# Editing a minibinder against a DUF3990 domain-containing protein

The binder covered a surface formed mostly by a long loop near the start of the target chain, where arginines lay among nonpolar side chains and exposed backbone groups. Beside it was the positively charged end of a helix. The target was a DUF3990 domain-containing protein from the FCB group, possibly a single domain of it, and the binder was a helical miniprotein of 81 residues. All structures and outcomes here came from model predictions, and none from experiment.

Target sequence: MILYHGSLVVVERPLVGIGRSDLDFGPGFYLTKHREQAERWAKIKSGRKKNSEAFLNIYEFDRNSLNNAVYKLLSFEDYNKEWLDFVAFSRKGMRPWLGYDAIEGGIANDSVITTVDLYVDGIITVEQALDKLVNTELRHQICIANQVLVDSCLTFKQSIRL

Starting design: SARRRAQERLFPGATEAEIQKIIKDQLLADYAYWPGPDTEEGRRVRRARFRKDRAQREAALRPYLDDATIDRVLDEVERRL

Backbone model:
Amino acid sequence: MILYHGSLVVVERPLVGIGRSDLDFGPGFYLTKHREQAERWAKIKSGRKKNSEAFLNIYEFDRNSLNNAVYKLLSFEDYNKEWLDFVAFSRKGMRPWLGYDAIEGGIANDSVITTVDLYVDGIITVEQALDKLVNTELRHQICIANQVLVDSCLTFKQSIRL
Amino acid sequence: SARRRAQERLFPGATEAEIQKIIKDQLLADYAYWPGPDTEEGRRVRRARFRKDRAQREAALRPYLDDATIDRVLDEVERRL
Repeated sequence: MILYHGSLVVVERPLVGIGRSDLDFGPGFYLTKHREQAERWAKIKSGRKKNSEAFLNIYEFDRNSLNNAVYKLLSFEDYNKEWLDFVAFSRKGMRPWLGYDAIEGGIANDSVITTVDLYVDGIITVEQALDKLVNTELRHQICIANQVLVDSCLTFKQSIRL
Repeated sequence: SARRRAQERLFPGATEAEIQKIIKDQLLADYAYWPGPDTEEGRRVRRARFRKDRAQREAALRPYLDDATIDRVLDEVERRL
């Protein structure tokens, strides 16, 4: 399958372990199946940094390699209680992503981030947070946290300057 | 050595200088847009967030670079944020 990564640079050789730990699924290489989503991320990043360019990095992903039982995988199908508790624990610094080789699910956009923050701060209940999220469009991503999995499953195809 | 094999596997045909540049470019791309304006406070926040993850990054880079080189690379990225 084809996956996309938006960045300020061409990323032919992704290094997963050097990434930011303050992301909801932890340090890793983040990709999406939605080309337009990755393009938007790259353009947002370049608009925030002077004299930068935006790149759409394109990869072939061998999803069948995930069927190897040695890999520990987590998948969230929507913005549900399990996803919400996971992200809340991550933002509290509890590192719930530790030990997973890949995590797939929704990423928080501006409105989702606000709802999660209200829940984490105890301002709203879990029921109120889930009610605000029930019709929110899922912004899909895959976080690959294992370098061996990246090296074996992900093949760089090209980069497009945006 | 194991380090040289790891370098050649992930960065085929690259010199060590090229490998260091690739690592610095990826780190700058991940941290330079976050957060906010190019002010003293913005730089302070970016550098603090970058420094928080240093031990994790050292562990991730150790298969590819020696400790002295890792320190120089990470110190340079921090200065440029």

Each step made one edit to the working design, the best binder so far, and was judged against it.

## Step 1: Q26->H

With Q26->H, in the binder's second helix, the design was predicted to bind worse. Glutamine had hydrogen-bonded to the target backbone at R13 and L15, whereas histidine only rested against the target's V11. A rigid ring probably could not place its polar atoms where the flexible amide had. Q26 stayed.

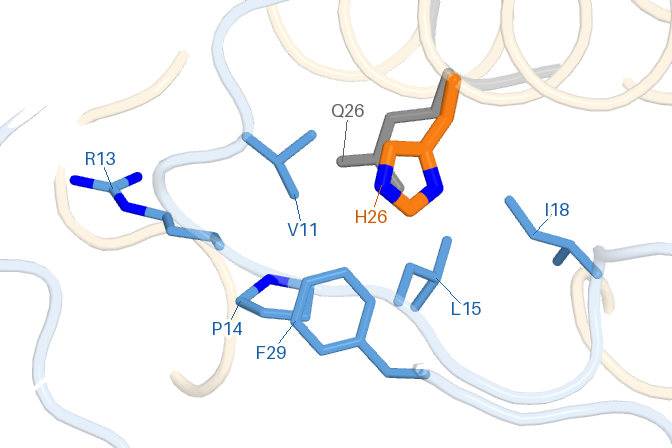
Q26->H near target V11, R13 and L15, with the old side chain in gray, the new one in orange and target residues in blue. These views use one predicted model apiece and draw its polar contacts as dashes; the description keeps to bonds found in a majority of the models.

## Step 2: Y31->F

Y31->F, in the second helix, left predicted binding about the same. Both rings lay against target R20, and phenylalanine also reached G19. Elsewhere, contacts were both gained and lost. The tyrosine hydroxyl seemed to contribute little, and the edit was not kept.

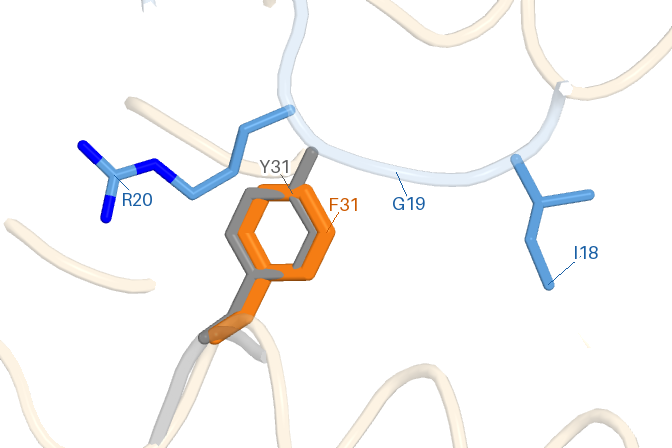
Y31->F beside target I18, G19 and R20.

## Step 3: L10->K

Predicted binding was stronger after L10->K, in the first helix. Leucine had touched target R13 and hydrogen-bonded to it through its own backbone. Lysine lay along the target's R13, L15 and D151, bonded to the backbone of P14, and formed a salt bridge with D151.

Lysine likely suited the site because its carbon chain could still pack while its charged tip reached an acid. The edit entered the working design, although binder Q26 traded its bond to target R13 for contact with I18.

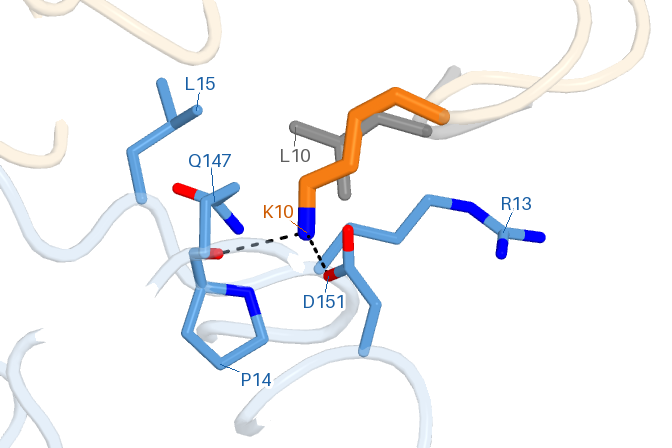
L10->K among target R13, P14, L15 and D151.

## Step 4: R57->F

R57->F, in the third helix, made the design more likely to bind, by the model, and was carried forward. Both side chains touched target I18, so the contacts alone did not explain the gain. A broad aromatic face may have fitted that branched, nonpolar side chain more closely than flexible arginine did.

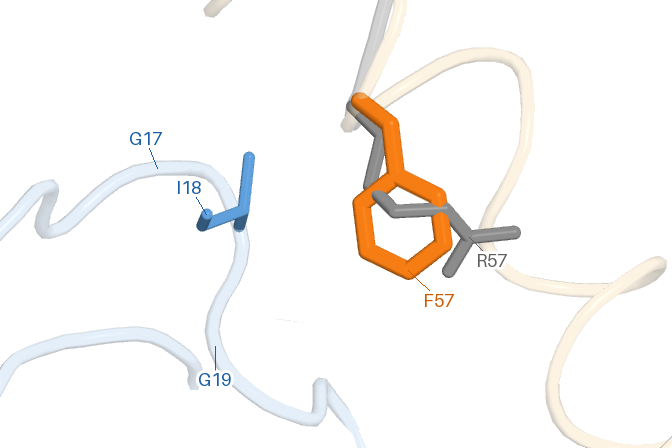
R57->F next to target G17, I18 and G19.

## Step 5: R49->G

The third-helix variant R49->G scored about level with the working design and was set aside. Arginine had formed a salt bridge with target D22 but also sat near the positive charge of target R20. Glycine made no lasting contact. Losing an attraction and a repulsion together may have left the balance unchanged.

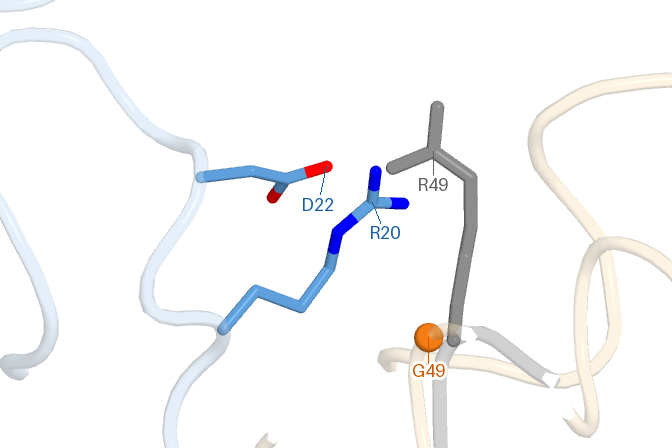
R49->G with target R20 and D22.

## Step 6: F57->N

F57->N weakened predicted binding, so phenylalanine remained in the third helix. Asparagine still touched target I18 and added a hydrogen bond to the backbone of G19, while binder D30 lost a salt bridge to target K45. A new hydrogen bond must repay the cost of stripping water from both partners, and this one apparently could not make up for the missing ring.

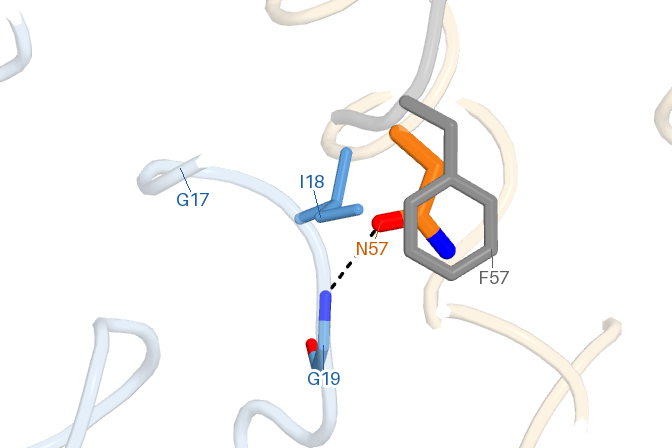
F57->N alongside target G17, I18 and G19.

## Step 7: D38->Q

After D38->Q, in the loop between the second and third helices, the design was predicted to bind about as well as before. Aspartate had only grazed target K50, and glutamine only grazed target R48. The side chain was probably too peripheral for its charge to matter much. D38 was retained.

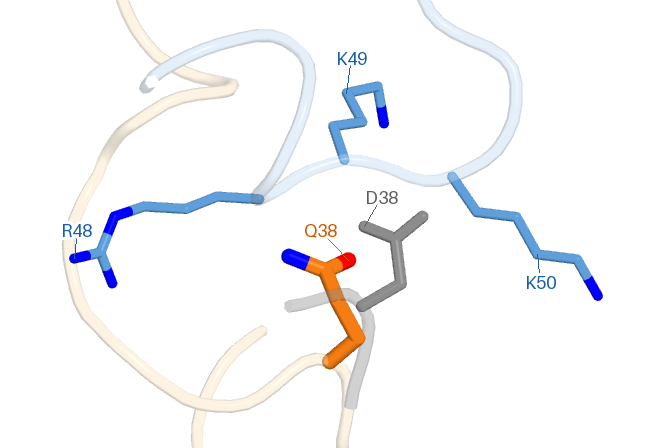
D38->Q near target R48, K49 and K50.

## Step 8: K10->L

Restoring the original first-helix residue with K10->L gave a design that scored below the working design. Leucine sat against target L15 and Q147, but lacked lysine's salt bridge to D151 and its hydrogen bond to the P14 backbone. This supported the inference that lysine's charged tip mattered, and K10 stayed.

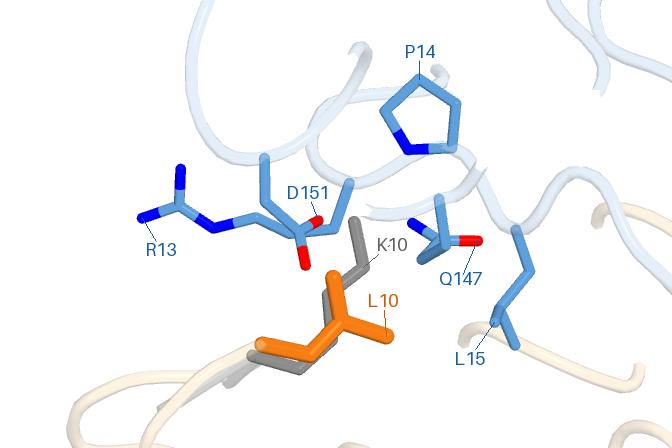
K10->L among target P14, L15, Q147 and D151.

## Step 9: D53->N

By the model, D53->N in the third helix left the design less likely to bind. Aspartate had hydrogen-bonded to both the side chain and the backbone of target S21, and asparagine kept only the side-chain bond. Exchanging a charged oxygen acceptor for an amide donor plausibly spoiled the fit to the backbone. The edit was dropped.

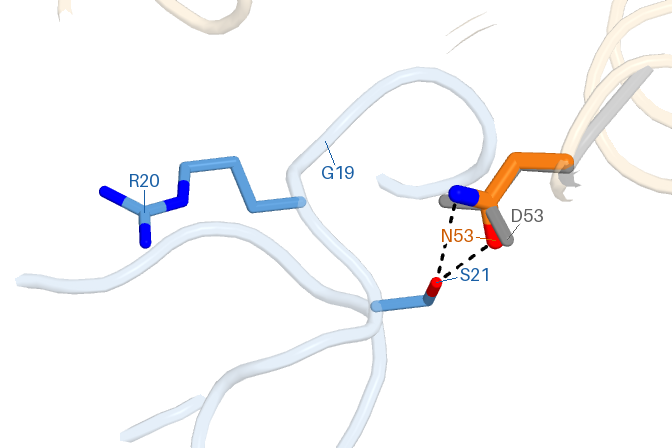
D53->N beside target G19, R20 and S21.

## Step 10: F11->Y

F11->Y, in the loop after the first helix, made no appreciable difference to predicted binding. Phenylalanine had touched target R13 and L15, and tyrosine touched only R13. Gains elsewhere, including a bond from binder Y31 to the backbone of target G19, may have compensated. The working design kept F11.

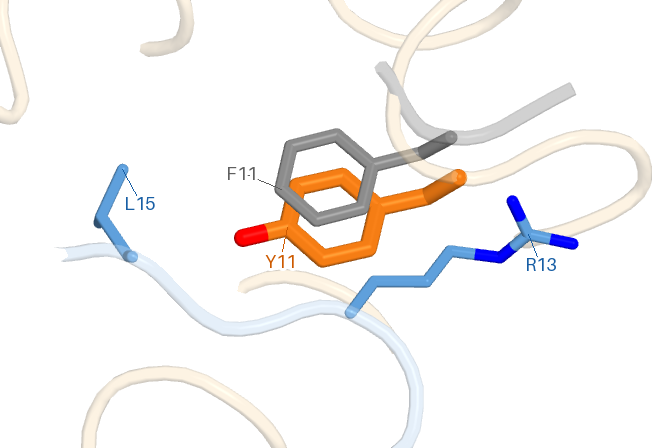
F11->Y with target R13 and L15.

## Step 11: Y31->Q

The design carrying Y31->Q scored about the same as the working design and was not adopted. Tyrosine had leaned from the second helix onto target R20, whereas glutamine merely brushed I18 and R20. Together with the phenylalanine variant, this suggested that neither the hydroxyl nor the ring was essential.

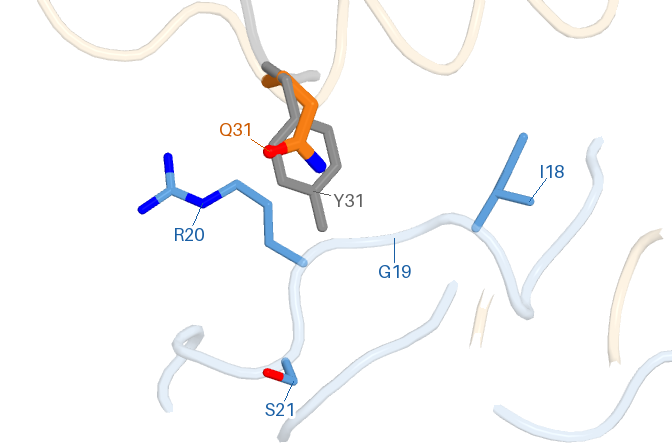
Y31->Q near target I18, G19, R20 and S21.

## Step 12: R49->A

Predicted binding held roughly steady with R49->A, and arginine stayed in the third helix. Alanine scarcely reached target R20 and, like glycine, removed both the repulsion there and the salt bridge to target D22. Alanine favors helices far more than glycine does, so their similar outcomes hinted that local helix stability was not limiting.

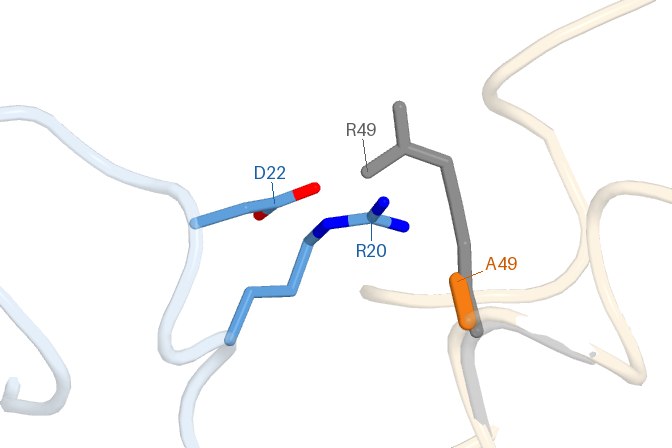
R49->A next to target R20 and D22.

## Step 13: Y33->G

With Y33->G, in the loop after the second helix, the binder was predicted to bind better and became the working design. Tyrosine had lain against target W41, K45 and R48. Glycine instead hydrogen-bonded to R48 through its backbone.

Glycine permits backbone angles that other residues resist, so the loop may have settled into a better position. Consistent with a shift, binder A32 moved from target K49 to L8, and binder R49 gained a bond to target S21 and escaped the charge of R20.

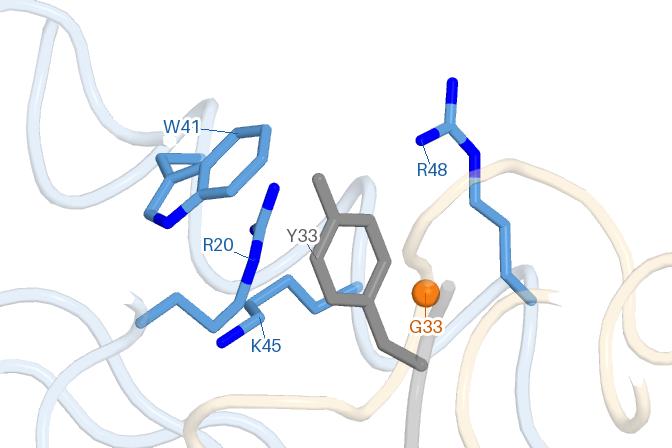
Y33->G among target R20, W41, K45 and R48.

## Step 14: P12->Q

P12->Q, in the loop after the first helix, scored below the working design and was discarded. Proline had rested on target R13, which glutamine hardly touched. Binder K10 also lost its bonds to the target backbone at R13 and P14, suggesting that proline's rigidity had helped position the nearby lysine.

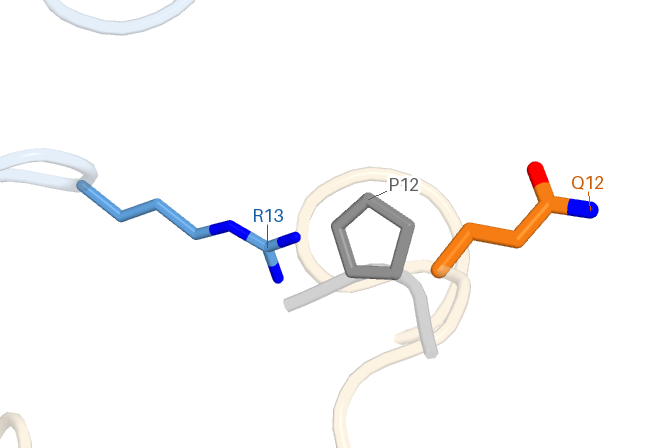
P12->Q beside target R13.

## Step 15: F57->L

Predicted binding was weaker with F57->L, so the third helix kept phenylalanine. Leucine also touched target I18, but more distant contacts vanished, including the bond from binder G33 to target R48. Since arginine, asparagine and leucine had all fared worse than phenylalanine, the ring's size and shape seemed to matter beyond nonpolar character alone.

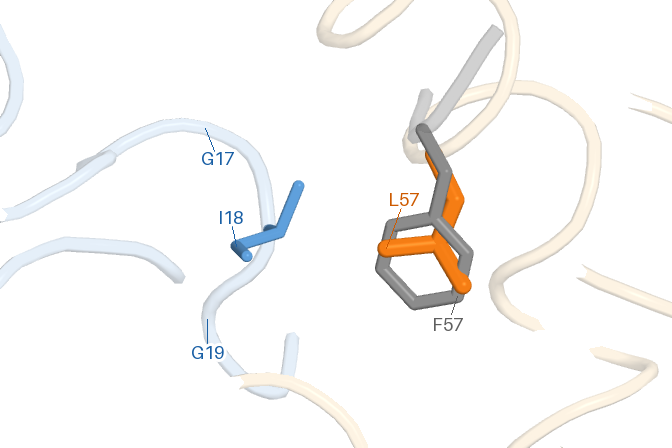
F57->L with target G17, I18 and G19.

## Step 16: A32->L

A32->L, just past the second helix, made binding less likely, by the model. Alanine had nestled against target L8, while leucine met K49 instead, and binder R49 lost its bond to target S21. The extra bulk may have displaced the loop. A32 stayed.

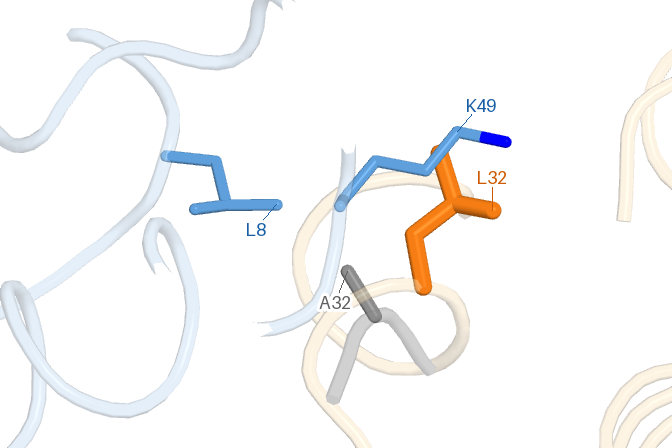
A32->L near target L8 and K49.

## The final design

The best design combined L10->K, R57->F and Y33->G. It scored far above the starting design, and its interface was predicted with confidence.

Final sequence: SARRRAQERKFPGATEAEIQKIIKDQLLADYAGWPGPDTEEGRRVRRARFRKDRAQFEAALRPYLDDATIDRVLDEVERRL

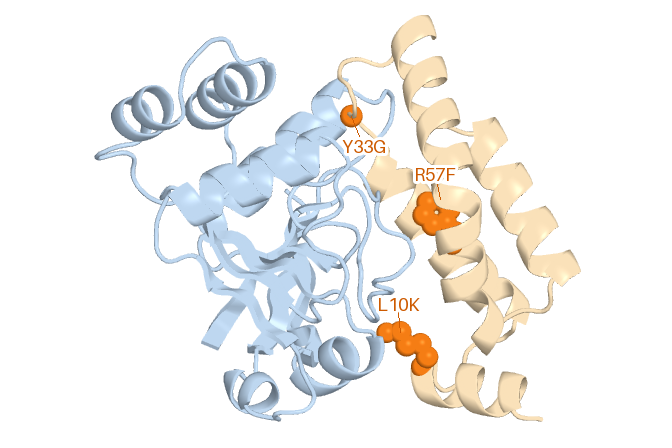
The final complex, with the target in pale blue, the binder in pale orange and side chains that differ from the start as orange spheres.

## What this target wanted from a binder

The predictions favored polar side chains matched closely to the target's long loop. These were binder K10, reaching the loop backbone and nearby target D151; Q26, bonding to the backbone of target L15; and D53, holding target S21. Leucine, histidine and asparagine, respectively, were poorer substitutes. Against target I18, the model preferred phenylalanine at binder position 57 over the charged, polar and aliphatic alternatives tried.

In the binder's loops, the predictions favored rigid proline at 12, small alanine at 32 and glycine at 33, and argued against the larger residues tried there. Positions 11, 31, 38 and 49 tolerated their edits without benefit. Binder I23, L27, L61 and Y64 helped cover target L15 and I18, and binder Q56 bonded to the target backbone at G17 and G19, but their importance went untested.